Side-chain substitutions in a minibinder against a Nicotiana UPF0587 protein

The target is the UPF0587 protein GA18326-like from Nicotiana, and the sequence used may represent one domain of it.

Target sequence: MKFLLQISAELENVCSLRPDGNGGVNSVTMPYFFHLNCEKCGEITDEQCTYLNQRVNHKGKTYNHVLKCKGCDRVGTVKLISGSGKEYTAADSGAYVPLMVFDVEGLLMHRYVFNGGWEVFPVSGNSIKVNLVGGGFVGDGVAPPVVRNLRSRFVRK

The site lies mainly between target residues D46 and V75 and is built from strands and loops. It combines the nonpolar V56, V66 and L67 with polar residues such as Q48, Q54 and N57 and the charged D46 and K68. The binder, a 67-residue minibinder, meets it chiefly through its second helix, its first strand and the adjoining loops.

Starting binder sequence: MTEEELKKILKKKFPDEIIKKHQVKNVLQQIEIYKGEEKEGKKIKGTRKVSFGLDDEDFQKLVKEYQ

All structures and binding effects described here are computed predictions, and none is an experimental result. Each variant carries substitutions in the binder and is compared with the current lead, initially the starting design.

1. With H to M at position 22 and Q to W at position 23, the predicted strength of binding shrinks. In the second helix of the lead, H22 rests against target F33 and C49, while Q23 only grazes target Y51. The variant cannot be placed reliably on the target, so its contacts are unknown and neither substitution can be singled out.

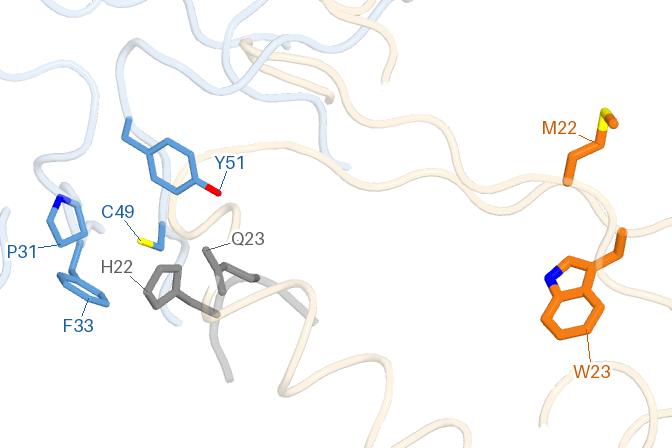
H to M at position 22 and Q to W at position 23, overlaid on the earlier pose near target F33, C49 and Y51, with old side chains gray, new ones orange and target residues blue. Here and below, any dashes link polar atoms that lie close in one sampled model; the text counts only contacts that most of the models share.

2. The variant with E to Q at position 37 and I to A at position 44 loses modelled strength against the current lead. Helix residue E37 hydrogen-bonds to target H58, and loop residue I44 brushes target N57. No dependable pose emerges, leaving open whether the lost charge or the shortened side chain is responsible.

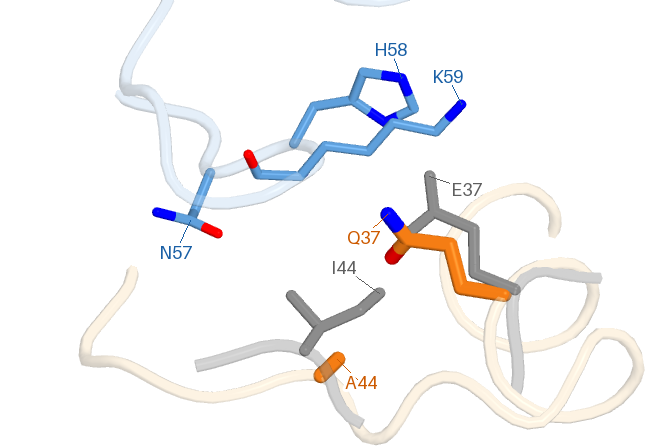
E to Q at position 37 and I to A at position 44, overlaid on the earlier pose near target N57, H58 and K59.

3. Substituting Q to T at position 29 brings a predicted loss in affinity. Q29 extends from the helix to hydrogen-bond with target Q48. The variant's placement is uncertain, but threonine is shorter and branches near the backbone, so it plausibly cannot reach the same partner.

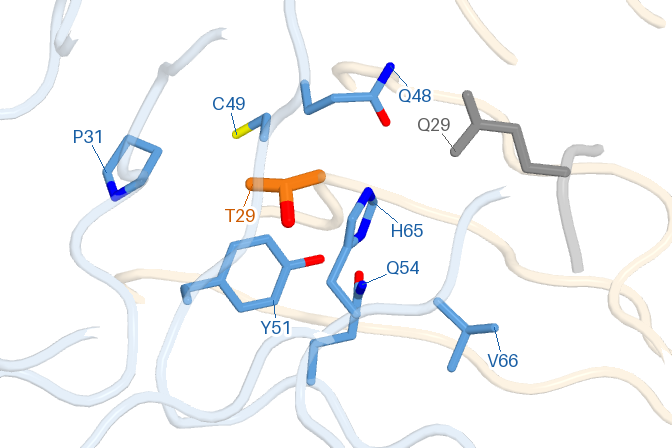
Q to T at position 29, overlaid on the earlier pose near target Q48, Q54 and H65.

4. For H to R at position 22 with K to Q at position 49, computed affinity is lower than the current lead's. H22 lies against target F33 and C49, and strand residue K49 pairs backbone to backbone with target R55. Glutamine could in principle keep that pairing, which casts some suspicion on the arginine, but no reliable complex is available to confirm this.

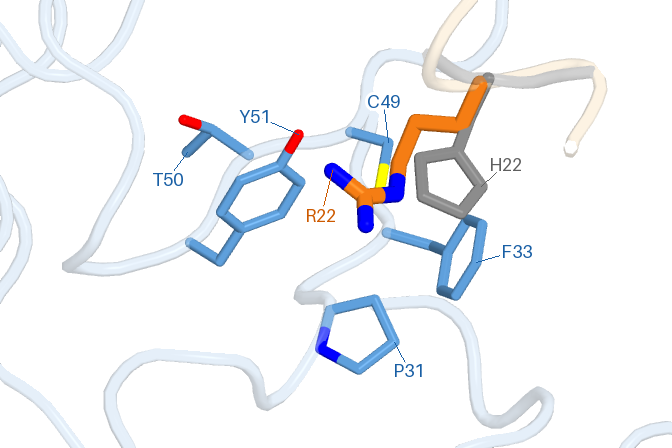
H to R at position 22, overlaid on the earlier pose near target F33, C49 and Y51.

5. With R to Y at position 48, the predicted strength of binding grows. The strand arginine hydrogen-bonds to the backbone of target N57, whereas tyrosine lies against target V56, and a ring probably suits this nonpolar surface better. Binder I33 also gains contact with target K68, although binder K45 and S51 lose their hydrogen bonds to target N57 and Y51. The variant becomes the lead.

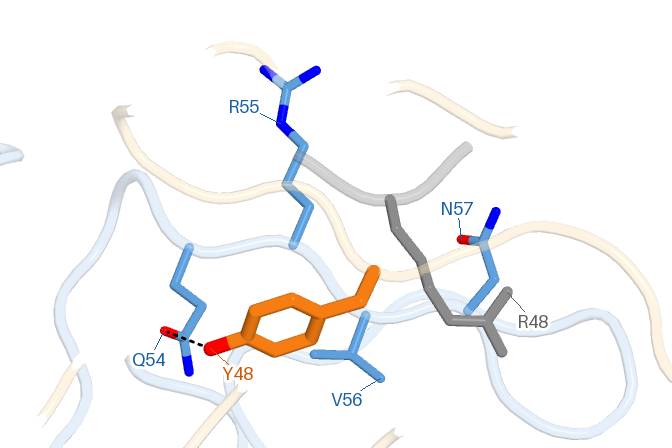
R to Y at position 48, beside target Q54, R55, V56 and N57.

6. The variant with I to T at position 33 loses a great deal of modelled strength against the current lead. I33 sits in the helix against target V66, L67 and K68. The variant has no trustworthy pose, but a smaller side chain bearing a hydroxyl would be expected to cover this largely nonpolar patch poorly.

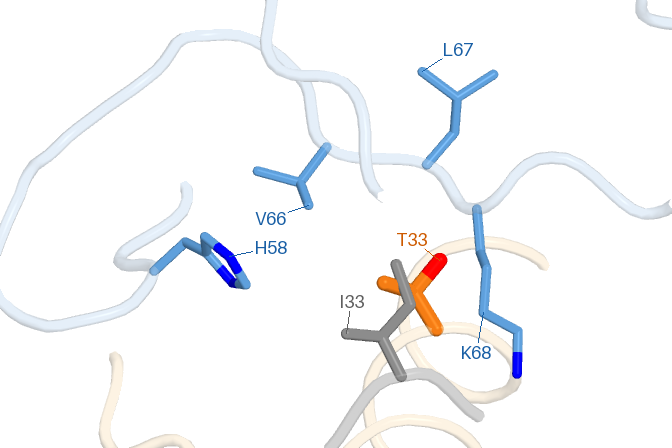
I to T at position 33, with target H58, V66, L67 and K68.

7. Substituting K to Q at position 42 brings essentially no change in predicted affinity. Loop residue K42 lies near the similarly positive target K59, and glutamine removes this pairing without forming a lasting contact. Any repulsion is apparently minor, perhaps because both lysines are flexible. The lead retains K42.

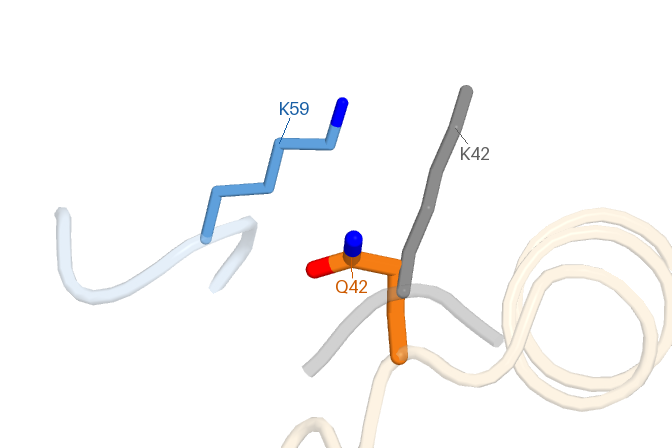
K to Q at position 42, with target K59.

8. For G to S at position 36 with V to G at position 50, computed affinity is higher than the current lead's. Where the helix glycine has no persistent contact, serine hydrogen-bonds to target K68. The loop glycine gives up the valine's slight contact with target Y51 and Q54, while binder H22 now rests against target Y51 and hydrogen-bonds to it. Either substitution may contribute, and both are carried forward.

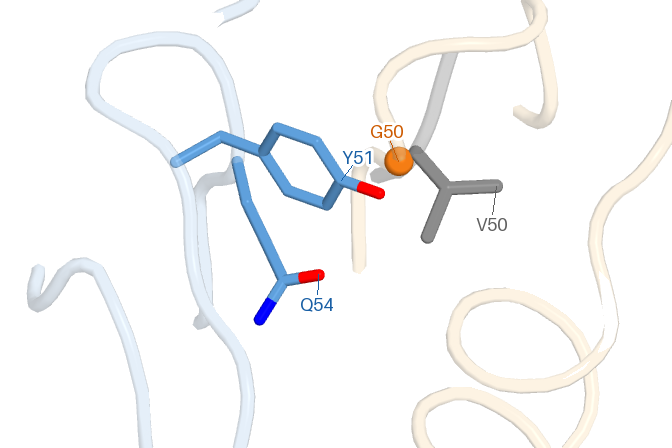
V to G at position 50, beside target Y51 and Q54.

9. With Q to Y at position 29, the predicted strength of binding shrinks sharply. In the lead, Q29 now hydrogen-bonds to both target Q48 and H65. The variant cannot be positioned with confidence; a bulky, rigid ring presumably fails to reproduce the geometry of the flexible amide.

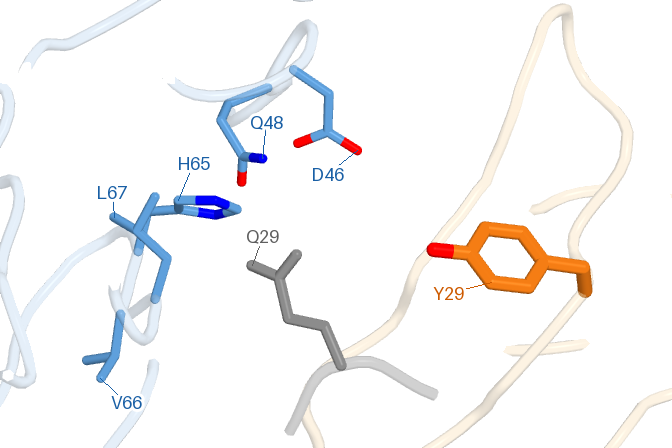
Q to Y at position 29, overlaid on the earlier pose near target Q48, H65 and L67.

10. The variant with I to D at position 33 loses much modelled strength against the current lead. The isoleucine covers target V66 and L67, where burying a carboxylate should be costly, and nearby target K68 apparently does not compensate. No reliable pose is found, but together with threonine this result suggests a need for nonpolar bulk.

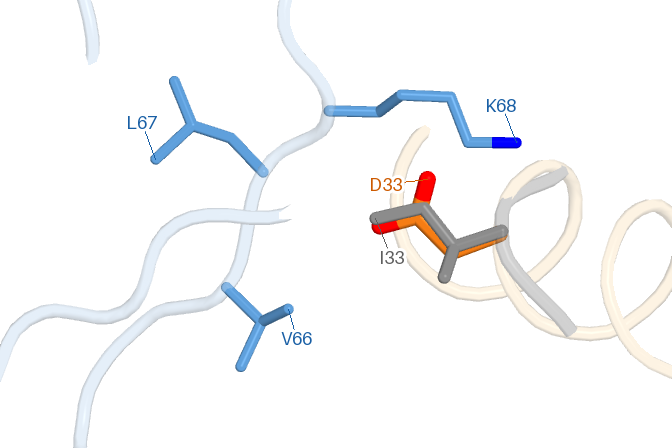
I to D at position 33, overlaid on the earlier pose near target V66, L67 and K68.

11. Substituting E to Q at position 37 and I to Y at position 44 brings a predicted loss in affinity. E37 now only skims target H58 and V75, whereas Q37 lies against H58 and hydrogen-bonds to it. Y44, unlike the isoleucine, settles against target N57, H58 and K59. Binder K49 gains contact with target R55, while binder H22 loses its packing against target Y51. These mostly added contacts do not explain the loss. Q37 is shared with variant 2 but is never tested alone.

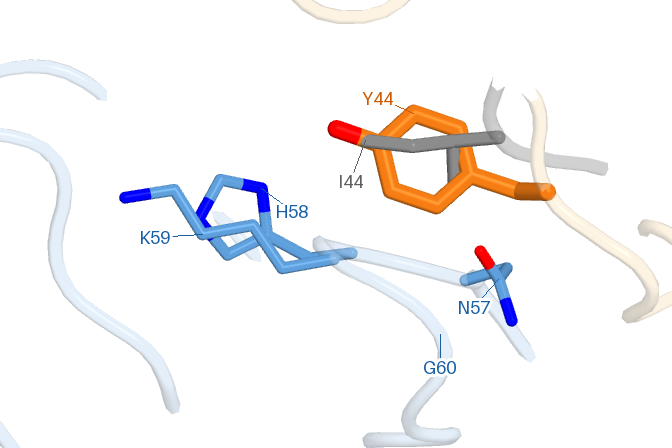
I to Y at position 44 near target N57, H58 and K59, with the old binder overlaid on the new pose.

12. For Q to M at position 29 with Y to W at position 48, computed affinity is lower than the current lead's. Methionine exchanges the hydrogen bonds to target Q48 and H65 for nonpolar contact with target H65 and L67. Tryptophan stays against target V56 but loses the tyrosine's contact and hydrogen bond with target Q54. Both positions surrender polar interactions, so either could account for the decline.

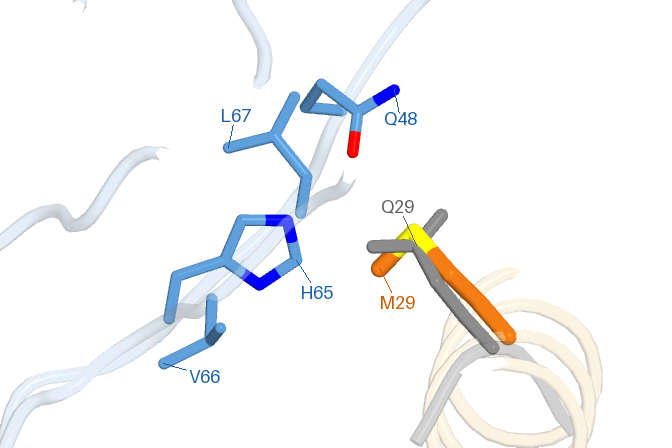
Q to M at position 29, among target Q48, H65, V66 and L67.

13. With Q to F at position 30 and D to E at position 56, the predicted strength of binding grows. F30 keeps the glutamine's contact with target V56 but drops its hydrogen bond to the backbone of target V66. Binder I33 gains target V75, while binder S36 loses its bond to target K68 and binder Y48 leaves target V56. Position 56, in the third helix, stays clear of the target with either residue. A better nonpolar fit by F30 is therefore plausible, though not isolated. Both substitutions enter the lead.

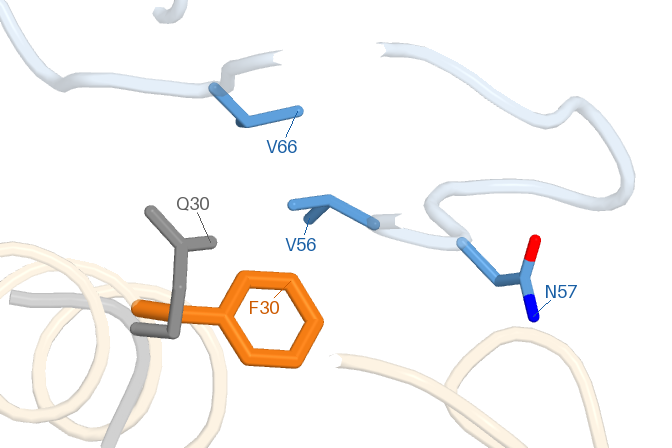
Q to F at position 30, beside target V56, N57 and V66.

14. The variant with H to E at position 22 and F to T at position 52 loses considerable modelled strength against the current lead. H22 contacts target F33, C49 and Y51, hydrogen-bonding to the last. Loop residue F52 lies over target Q54 and V56 and pairs with the backbone of target R55. The variant's pose is unresolved, and the loss of either ring could be responsible.

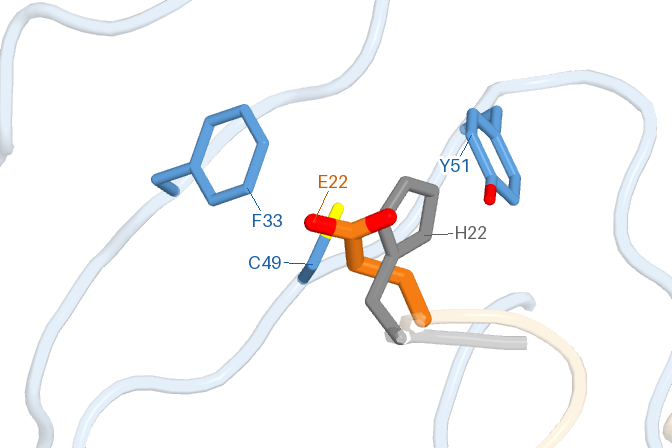
H to E at position 22, overlaid on the earlier pose near target F33, C49 and Y51.

15. Substituting G to S at position 53 brings a predicted gain in affinity. Neither residue maintains contact with the target, yet hydrogen bonds appear elsewhere: binder Y34 to the backbone of target N57, binder S36 to target K68, and binder Y48 to target Q54. Serine may act indirectly by restricting the loop's flexibility. It is carried forward.

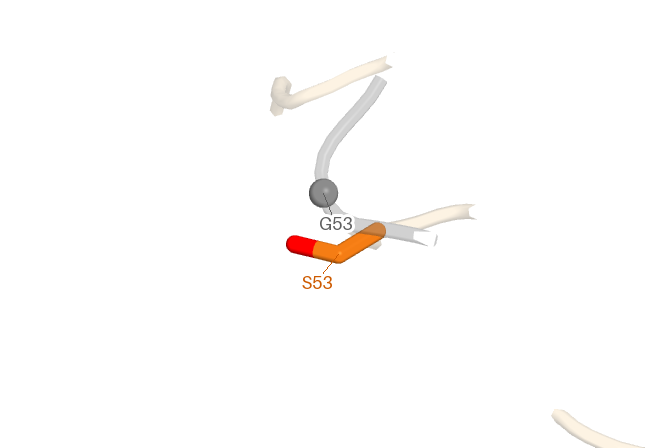
G to S at position 53, with no target residue near enough to be drawn.

16. For E to D at position 32 with K to H at position 45, computed affinity is higher than the current lead's. E32 only grazes target K68, whereas the shorter D32 forms a salt bridge with it from the helix. Loop position 45 brushes target N57 both before and after, and binder S51 gains a backbone hydrogen bond to target Y51. The salt bridge is a likely contributor, although its effect is not separated from that of H45. Both are retained.

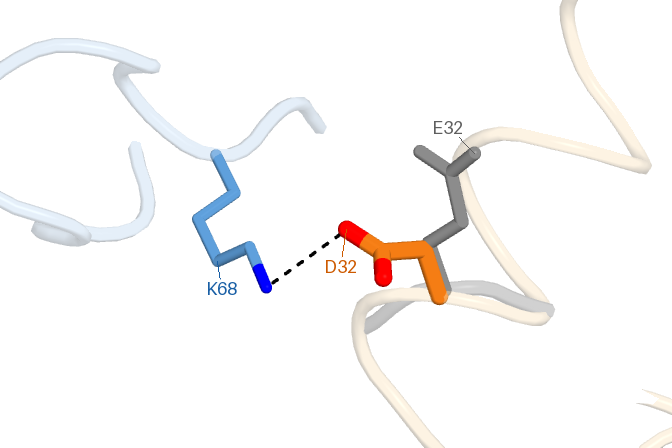
E to D at position 32, with target K68.

17. With K to R at position 25 and K to F at position 42, the predicted strength of binding shrinks sharply. Helix residue K25 forms a salt bridge with target D46 and hydrogen-bonds to the backbone of target E47; arginine keeps neither interaction despite its equal charge. F42 removes the charge near target K59 without engaging the target. Binder F30 also loses target H65, and binder S51 its bond to target Y51. Since glutamine is tolerated at position 42, R25 is the likelier cause, though an effect of F42 cannot be excluded.

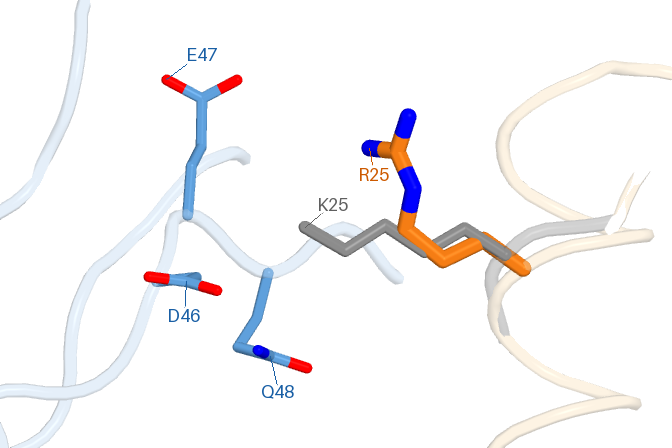
K to R at position 25, with target D46, E47 and Q48.

The best design overall is variant 16, which carries F30, D32, S36, H45, Y48, G50, S53 and E56. It is predicted to bind far better than the starting design, with a confidently modelled interface.

Final binder sequence: MTEEELKKILKKKFPDEIIKKHQVKNVLQFIDIYKSEEKEGKKIHGTYKGSFSLDEEDFQKLVKEYQ

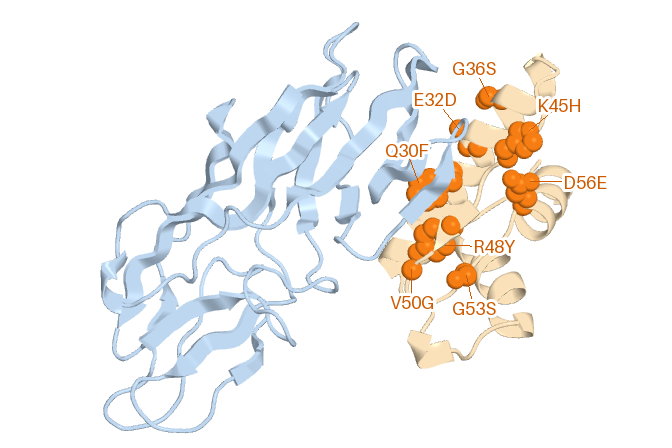
The final complex, with the target pale blue, the binder pale orange and side chains that differ from the start as orange spheres.

The predictions favor a binder whose second helix presents a nonpolar center with precisely placed polar groups around it. Position 33 suits isoleucine, covering target V66, L67, K68 and V75, and position 30 accommodates phenylalanine against target V56, H65 and V66. Position 29 favors the glutamine amide, directed at target Q48, and position 25 appears to prefer lysine for target D46. Aspartate at 32 and serine at 36 engage target K68, although each arrives with a second substitution. Beyond the helix, the predictions favor tyrosine over arginine at 48, finally beside target Q54, and serine over glycine at 53, while the binder strand pairs with the backbone of target R55 and N57.

The clearest things to avoid are small polar or acidic residues at position 33 and threonine or tyrosine at 29. H22, E37 and F52 are prudently kept, although the evidence comes only from paired substitutions. Removing the charge at position 42 offers no predicted benefit, and added contacts around position 44 do not guarantee one.